The target is human Syntenin 1, with this sequence: GAMDPRTITMHKDSTGHVGFIFKNGKITSIVKDSSAARNGLLTEHNICEINGQNVIGLKDSQIADILSTSGTVVTITIMPAF

The starting antibody Fv, with VH and VL each numbered sequentially: VH: QVQLQESGPGLVKPSETLSLTCTVSGGGEKENDPDLGWIRQPPGKGLEWIGSIEDSDQFNYNPSLKSRVTISVDTSKNQFSLKMNSMTAADTAVYYCARFEEIFLFLRGPKLLYFVYYWGQGTLVTVSS VL: QSALTQPPSVSGAPGQRVAISCTGSSANNKKGILIHWYQQLPRTAPKLLIYGFSIRRSGVPDRFSGSQSGTSASLVITGLQPEDEADYFCQSSDGKSKPIVFGTGTKVTVL

Predicted structure:
């Protein structure tokens, strides 16, 4: 499979939602009919960057804090979690 | 596939102390310190959270029960325990040990979801003379 | 008012739609208090059904759905099946805030 990082840009939808679940720095589920789904965010991938900020090795609460500062555009760099 | 199993007496006399143990198996040792706890259900009635332990060192108790409940952990045996003092007939219930799951959902902003993912099978405790 | 209130029972014929409400003062305090739902089949432990108000646990049929608006949440079962006859409980928490609150429970009867 592809081992290269992928960068996914998502816009909050008309409800203001992006729509993914993460645990231990890994995307585990995508909300159906979400901006994440429409833009091809992938499960079983580690979150590496959020809006250009390196998040590798951070705790989930720290990742959440970074996400909480996002505007209407959320850009996430991901890599497969083998 | 985490499994939780309650053990302890099924009969307790009024005013005495209930002591239950939960054995945790099947989870990898690589998992973080899990959030573990106890929930009870009187026959034919609803669920009541008793208390929990977070990160092996943060104990939380239902305020209505706090004065008589103690939860403890023995990590060397993969066990955690419940003690409840001064039992009365109102404490007759099925007692469940439980493992909570903590995940983040990002919709508009991040939201912490916290729920019971793994339940023990439950053990009936009857308080009777 | 820490309890979450559910109707004691609801019923429907096979194939019909039933809805279970979950209402309480903890939902009044802040936006984004999220409701989770559990199914308890007779003489078994509860099992997680829906979390985060609308996300189904793996293996849960899509005829189960959840929604939340204002101070109330709902679990909806469409295409009601005999195996859906069970007790259903909602649960709230605000993050890891305590106490953890369960609803009063609803018995679903399939006629």
């Amino acid at each position: 499979g592809a081992m290269d990082p992928r960068t996914i840009t998502m816009h909050k939808d008309s409800t203001g939602h992006v729509g993914f679940i993460f645990k231990n720095g890994k995307i585990t589920s995508i909300v159906k009919d979400s901006s994440a789904a429409r833009n091809g965010l992938l499960t079983e991938h580690n979150i590496c960057e959020i809006n250009g900020q390196n998040v590798i090795g951070l705790k989930d609460s720290q990742i959440a804090d970074i996400l909480s500062t996002s505007g209407t555009v959320v850009t996430i760099t991901i890599m497969p979690a083998f | 596939q985490v499994q939780l199993q309650e053990s302890g007496p099924g009969l307790v006399k009024p005013s005495e102390t209930l002591s239950l143990t939960c054995t945790v198996s099947g989870g990898g040792e690589k998992e973080n310190d899990p959030d573990l706890g106890w929930i009870r259900q009187p026959p034919g009635k609803g669920l009541e959270w008793i208390g929990s332990i977070e990160d092996s060192d943060q104990f939380n108790y239902n305020p209505s029960l706090k004065s008589r409940v103690t939860i403890s952990v023995d990590t060397s045996k993969n066990q955690f325990s419940l003690k409840m003092n001064s039992m009365t007939a109102a404490d007759t219930a099925v007692y469940y040990c439980a493992r909570f799951e903590e995940i983040f959902l990002f919709l508009r902003g991040p939201k912490l979801l916290y729920f019971v993912y793994y339940w023990g099978q439950g053990t009936l405790v009857t308080v009777s003379s | 008012q820490s309890a979450l209130t559910q109707p004691p029972s609801v019923s429907g014929a096979p194939g019909q739609r039933v809805a279970i409400s979950c209402t309480g003062s903890s939902a009044n305090n802040k936006k984004g208090i999220l409701i989770h739902w559990y199914q308890q089949l007779p003489r078994t432990a509860p099992k997680l059904l829906i979390y985060g108000f609308s996300i189904r646990r793996s293996g849960v049929p899509d005829r189960f759905s959840g929604s939340q608006s204002g101070t109330s949440a709902s679990l909806v079962i469409t295409g009601l099946q005999p195996e859906d006859e069970a007790d259903y409980f909602c649960q709230s928490s605000d993050g890891k805030s305590k106490p953890i609150v369960f609803g009063t429970g609803t018995k679903v009867t399939v006629l």

Every structure and binding outcome here is a prediction from modeled complexes, not a measurement.

The first variant changes VH phenylalanine 106 to leucine. This CDR-H3 residue nestles among the target's Val18, Phe20, Leu67 and Val74, while its backbone hydrogen bonds with Gly19 and Phe20. The predicted consequence is greatly weakened binding. The model cannot place the antibody reliably, perhaps because this hydrophobic pocket needs the size and shape of a phenyl ring.

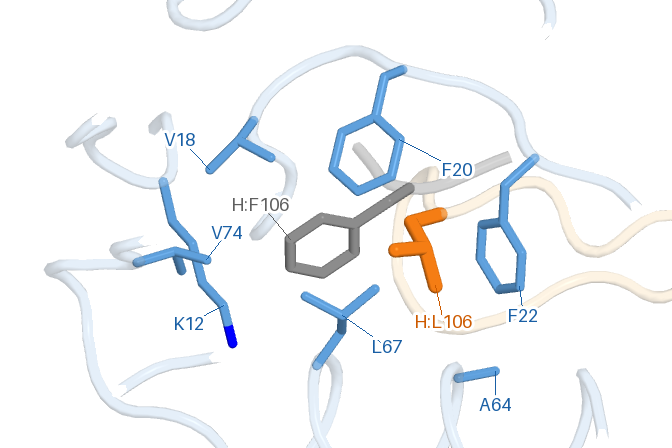
VH phenylalanine 106 to leucine near the target's Val18, Phe20, Leu67 and Val74, with the old side chain gray, the new one orange and target residues blue. Dashes in these pictures mark polar contacts in a single prediction; the text goes by what most predictions agree on, which may be fewer bonds.

Next, VH phenylalanine 104 to tyrosine is paired with VH proline 110 to glycine. Phe104 shares a backbone hydrogen bond with the target's Phe22 and lies against that residue and the helix at Asp60, Ser61 and Ala64. Pro110 rests on the same helix at Ala64 and Ser68. The binder bearing both is predicted to badly underperform the starting design, still the current lead. No dependable complex emerges. Glycine may loosen the loop, but either swap could be responsible.

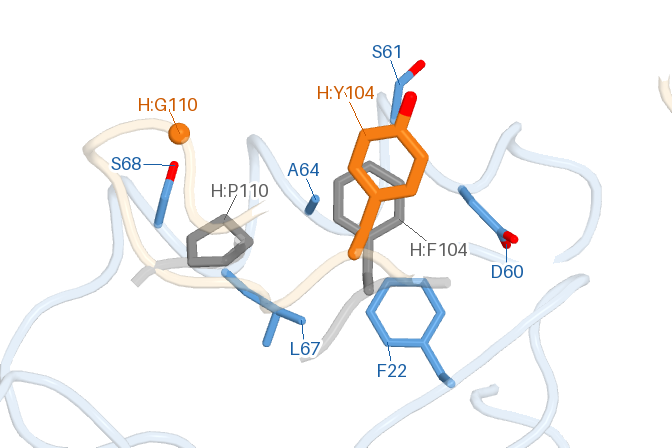
VH phenylalanine 104 to tyrosine and proline 110 to glycine, with the target's Phe22, Asp60, Ala64 and Ser68.

VH leucine 107 to phenylalanine alters a residue that leans on the target's His17 and pairs its backbone with Val18. With this swap, predicted affinity falls sharply. The binding mode becomes uncertain, so it is only a guess that the rigid ring fits less well than leucine.

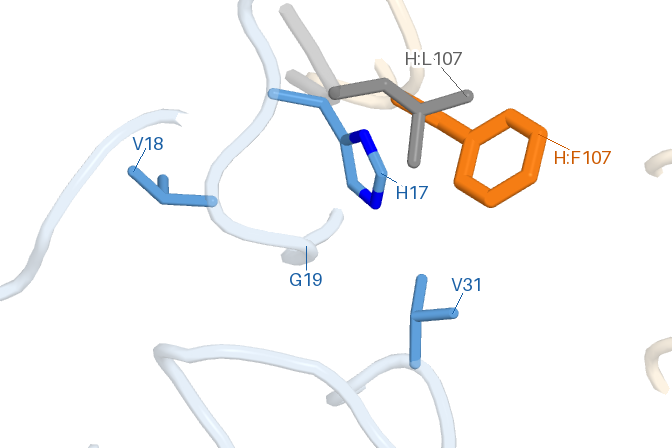
VH leucine 107 to phenylalanine beside the target's His17 and Val18.

In CDR-L2, VL phenylalanine 53 to asparagine comes with VL serine 54 to threonine. Neither original residue touches the target consistently. What this variant does to predicted binding is reduce it drastically. It has no settled pose, and direct contacts offer no explanation.

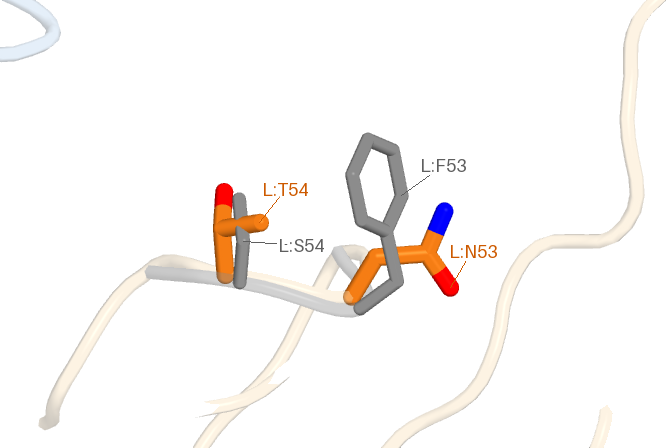
VL phenylalanine 53 to asparagine and serine 54 to threonine, overlaid on the earlier pose, with no target residue close enough to draw.

VH phenylalanine 104 to tyrosine returns, now with VH arginine 108 to proline. Phe104 sits between the target's Phe22 and helix, while Arg108 touches Gly16 and hydrogen bonds through its backbone to Lys12. As a variant of the current lead, this is a far weaker binder in the model. Again the docking is unreliable. Proline restricts the backbone and lacks an amide hydrogen, which may disturb the loop, though its effect is not isolated.

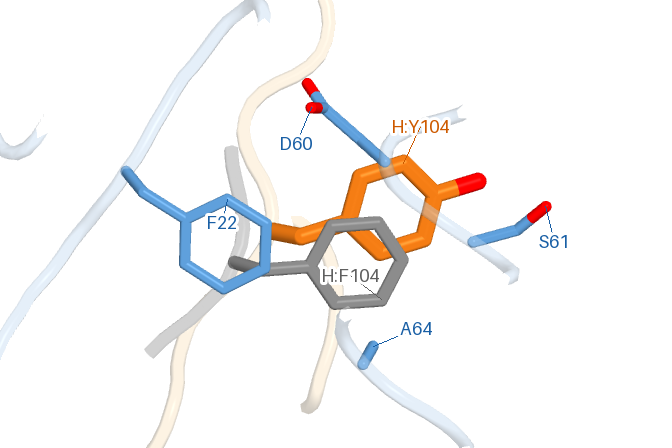
VH phenylalanine 104 to tyrosine, with the target's Phe22, Asp60, Ser61 and Ala64.

Another pairing puts VH phenylalanine 104 to tyrosine, at that same site, with VL leucine 34 to valine, a CDR-L1 position without lasting target contact. Bearing these swaps, the binder is predicted to bind more strongly, and it becomes the current lead. Tyr104 keeps the backbone bond and neighbors of Phe104, and Val34 also stays off the target. The contacts do not reveal which swap helps. Still, tyrosine can evidently fit, shifting suspicion for the earlier losses toward VH Gly110 and Pro108.

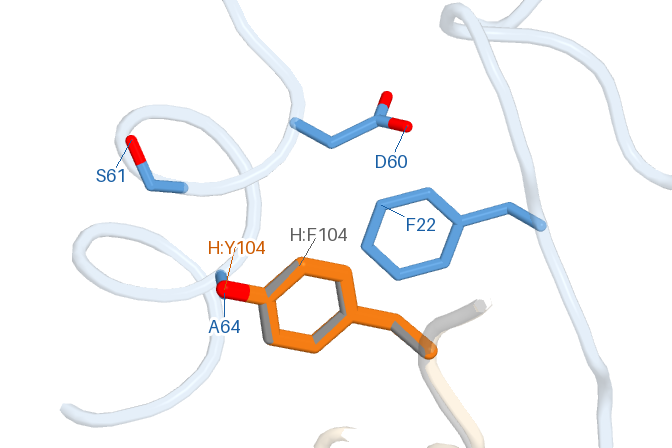
VH phenylalanine 104 to tyrosine among the target's Phe22, Asp60, Ser61 and Ala64.

VH isoleucine 103 to valine trims a side chain lying against the target's Ile21 and Lys23. The computed consequence is strengthened binding, making this the current lead. Val103 keeps the same partners, while VL Tyr51 picks up contact with the target's Ile21 and a hydrogen bond to Ser29. Valine suits an extended backbone, and its smaller size may let the surfaces settle together.

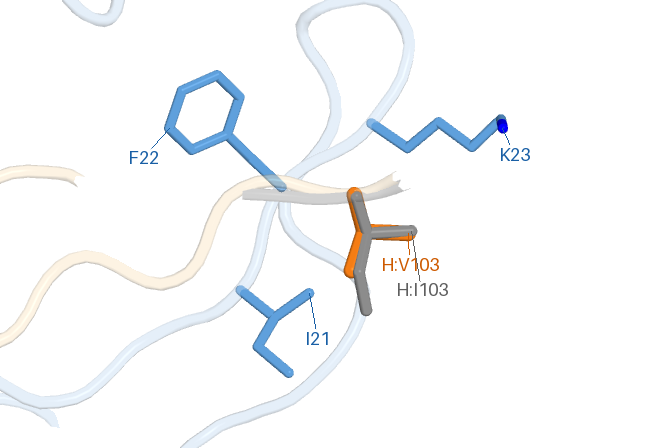
VH isoleucine 103 to valine beside the target's Ile21, Phe22 and Lys23.

VH tyrosine 104 to arginine and VH leucine 105 to asparagine replace the ring against the target's Phe22 and helix, and a side chain touching Ile21. The binder bearing them falls far short of the current lead in the prediction. The pose shifts: Arg104 finds no stable partner, and Asn105 only grazes the target's Asn54. VH Glu101 loses its salt bridge to the target's Lys23, VH Val103 leaves that lysine, and VH Phe106 leaves Val18. Together, these polar replacements probably deprive the loop of hydrophobic anchoring.

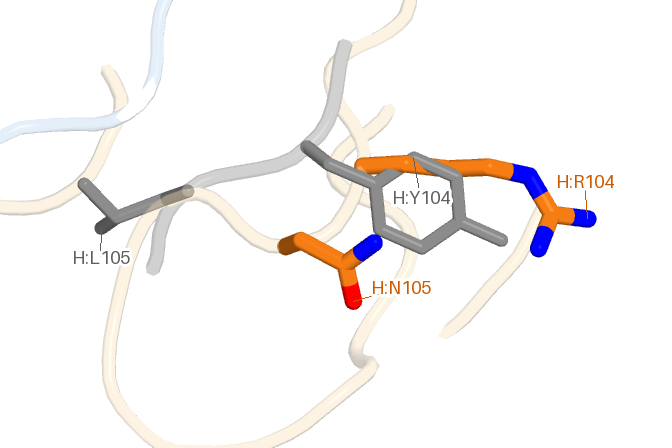
VH tyrosine 104 to arginine and leucine 105 to asparagine, with the old binder overlaid on the new pose and no target residue close enough to draw.

VH tyrosine 104 to serine, on its own, removes the ring that spans the target's Phe22 and helix. With serine, modeled affinity drops steeply. The backbone bond and contact with Phe22 survive, but contacts with Asp60, Ser61 and Ala64 vanish. Backbone pairing seems insufficient without a side chain that reaches the helix.

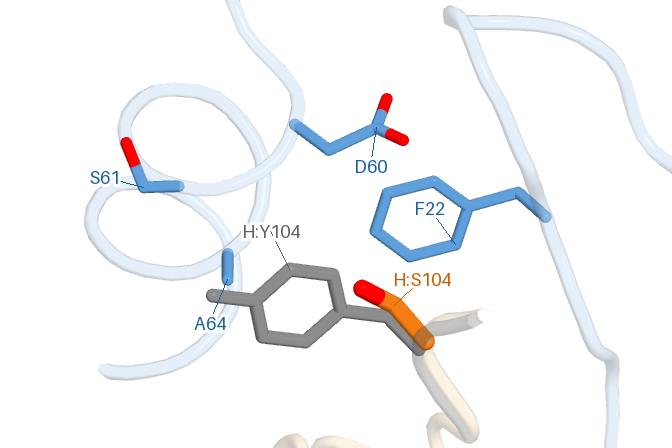
VH tyrosine 104 to serine, with the target's Phe22, Asp60, Ser61 and Ala64.

VL serine 54 to threonine now appears alone, at a position that just brushes the target's Val31 in the current lead. What it does to predicted binding is essentially nothing, and it is not kept. Thr54 makes the same glancing contact. This points to VL phenylalanine 53 to asparagine as the likelier problem in the earlier pair, perhaps through lost support within the antibody.

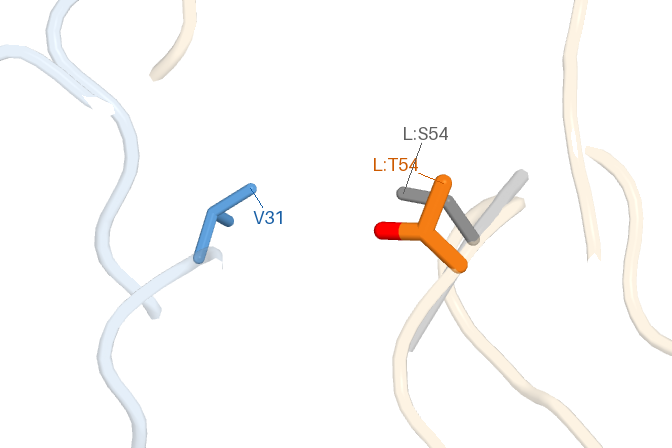
VL serine 54 to threonine near the target's Val31.

VH proline 110 to tyrosine and VH leucine 113 to phenylalanine enlarge, respectively, a residue against the target's Ala64 and Ser68 and one that skims Ile21. This variant is expected to be a much weaker binder than the current lead. The model finds no convincing arrangement. Crowding or loss of proline's rigidity could be involved, but the swaps cannot be separated.

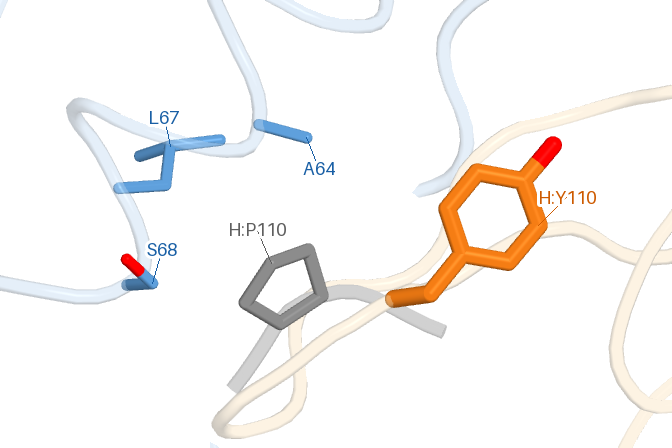
VH proline 110 to tyrosine, overlaid on the earlier pose near the target's Ala64, Leu67 and Ser68.

VH glutamate 101 to aspartate shortens the side chain that forms a salt bridge with the target's Lys23. Bearing aspartate, the binder has about the same predicted strength, so the current lead stands. The salt bridge persists, although VH Glu102 loses its backbone hydrogen bond to that lysine. Either acid apparently reaches the flexible, positively charged side chain.

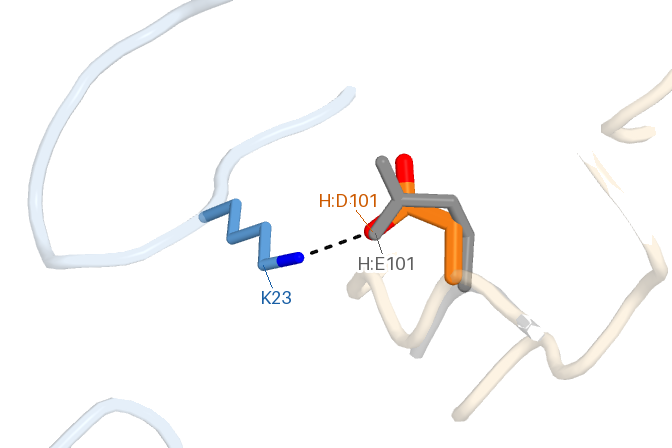
VH glutamate 101 to aspartate beside the target's Lys23.

VH tyrosine 104 to leucine is combined with VH leucine 107 to phenylalanine, changing the residues against the target's Phe22 and helix and against His17. The predicted consequence is severely weakened binding. Leu104 retains most of tyrosine's contacts but loses the target's Ser61, while Phe107 keeps those of leucine. So small a change in contacts hardly explains the drop. Phe107 also fared poorly alone, so leucine's own effect at 104 is unclear.

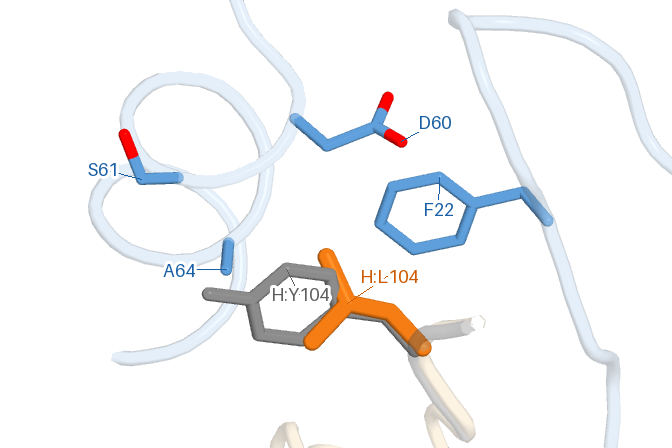
VH tyrosine 104 to leucine, with the target's Phe22, Asp60, Ser61 and Ala64.

VL tyrosine 51 to glycine strips away a framework side chain that touches the target's Ile21 and hydrogen bonds to Ser29. The binder bearing it performs like the current lead in the model, and tyrosine stays. Gly51 makes no regular target contact. Those interactions therefore look dispensable, and probably do not explain the earlier gain from VH Val103.

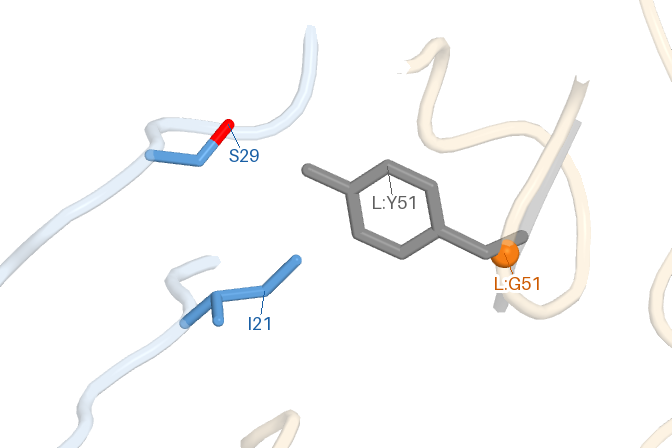
VL tyrosine 51 to glycine near the target's Ile21 and Ser29.

VH glutamate 102 to serine comes with VH arginine 108 to valine. Glu102 hydrogen bonds through its backbone to the target's Lys23. Arg108 does likewise to Lys12, touches Gly16 and, in the current lead, bonds to the backbone of Thr15. With both swaps, predicted affinity rises, giving a new current lead. Ser102 keeps its backbone bond and adds another hydrogen bond to Lys23, while Val108 gives up only the Thr15 bond. The new bond may help, as may removing a positive charge near Lys12, but neither swap can claim the credit alone.

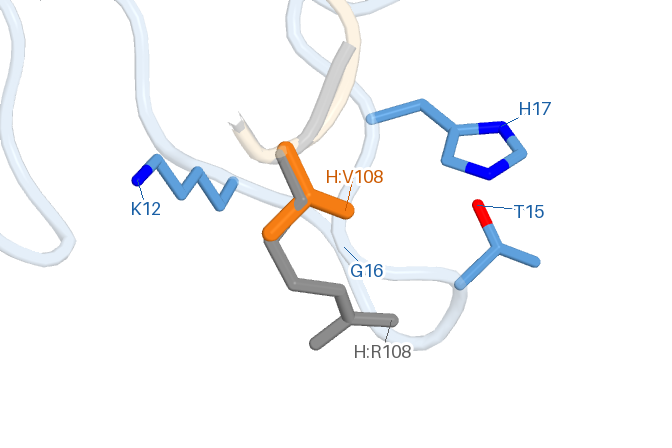
VH arginine 108 to valine, with the target's Lys12, Thr15, Gly16 and His17.

VH leucine 105 to isoleucine and VH proline 110 to asparagine alter the residues touching the target's Ile21 and its Ala64 and Ser68, respectively. What this variant does to computed binding is reduce it greatly. Ile105 still meets Ile21, while Asn110 hydrogen bonds to the backbone of Ala64 and stays against it, but loses Ser68. Every variant lacking Pro110 has fared badly, suggesting that its ring shapes the loop, although each carried another swap.

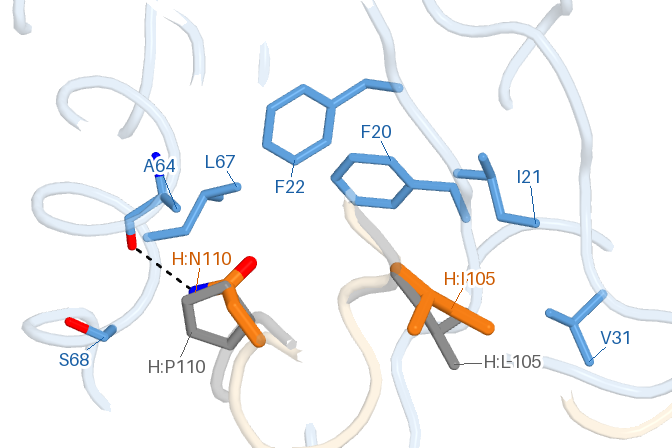
VH leucine 105 to isoleucine and proline 110 to asparagine, with the target's Ile21, Ala64 and Ser68.

VH glutamate 101 to aspartate is tried again, now that Glu101 only lightly contacts the target's Lys23. The variant is predicted to be about as effective a binder as the current lead, and is not adopted. Asp101 restores the salt bridge, so that charge pair seems to add little here.

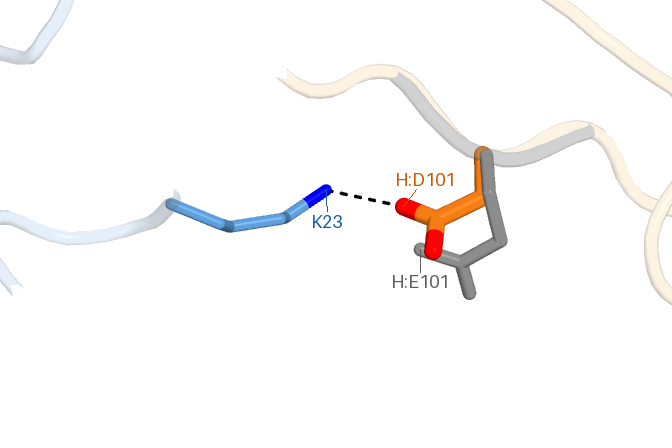
VH glutamate 101 to aspartate near the target's Lys23.

VH tyrosine 104 to glutamate and VH phenylalanine 106 to tyrosine change both the ring beside the target's Phe22 and the ring in its hydrophobic pocket. Bearing these swaps, the binder is predicted to bind far less strongly. Glu104 still touches Phe22 but loses the backbone bond and the helix. Tyr106 leaves Val18, Phe20, Val74 and its backbone pairing, instead touching His17 and Leu67 and hydrogen bonding to the backbone of Leu67 and Ser68. The target's Asp60 may repel glutamate, and the pocket may disfavor a hydroxyl; either could drive the loss.

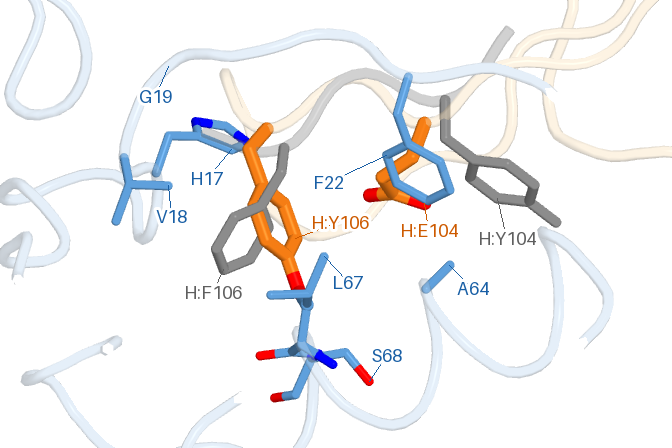
VH tyrosine 104 to glutamate and phenylalanine 106 to tyrosine, with the target's His17, Val18, Phe22, Leu67 and Ser68.

The best design overall carries VH Ser102, Val103, Tyr104 and Val108, plus VL Val34. It is predicted to bind far better than the start, with a confidently modeled interface.

Its sequence is: VH: QVQLQESGPGLVKPSETLSLTCTVSGGGEKENDPDLGWIRQPPGKGLEWIGSIEDSDQFNYNPSLKSRVTISVDTSKNQFSLKMNSMTAADTAVYYCARFESVYLFLVGPKLLYFVYYWGQGTLVTVSS VL: QSALTQPPSVSGAPGQRVAISCTGSSANNKKGIVIHWYQQLPRTAPKLLIYGFSIRRSGVPDRFSGSQSGTSASLVITGLQPEDEADYFCQSSDGKSKPIVFGTGTKVTVL

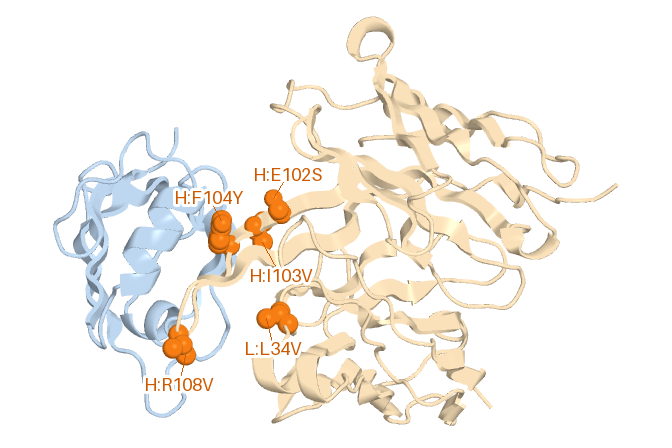
The final complex, with the target pale blue, the binder pale orange and side chains that differ from the start as orange spheres.

The predictions favor a CDR-H3 that pairs its backbone with the target from Val18 to Phe22 and anchors itself with aromatic rings. The target's Val18, Phe20, Leu67 and Val74 pocket prefers phenylalanine at VH 106, while Phe22 and the neighboring helix suit tyrosine or phenylalanine at VH 104. Around these anchors, the favored VH residues are compact valine at 103 and leucine at 105 against the target's Ile21, leucine at 107 against His17, and proline at 110 against the helix. Serine at VH 102 and valine at VH 108 do well together.

The modeled outcomes argue against shrinking either anchor or putting phenylalanine at VH 107. Less certainly, since these came in pairs, they disfavor charge at VH 104, tyrosine at 106, proline at 108, and replacing VH Leu105, VH Pro110 or VL Phe53. Peripheral polar contacts, such as those of VH 101 and VL 51, appear to matter much less than the fit of the loop's hydrophobic core.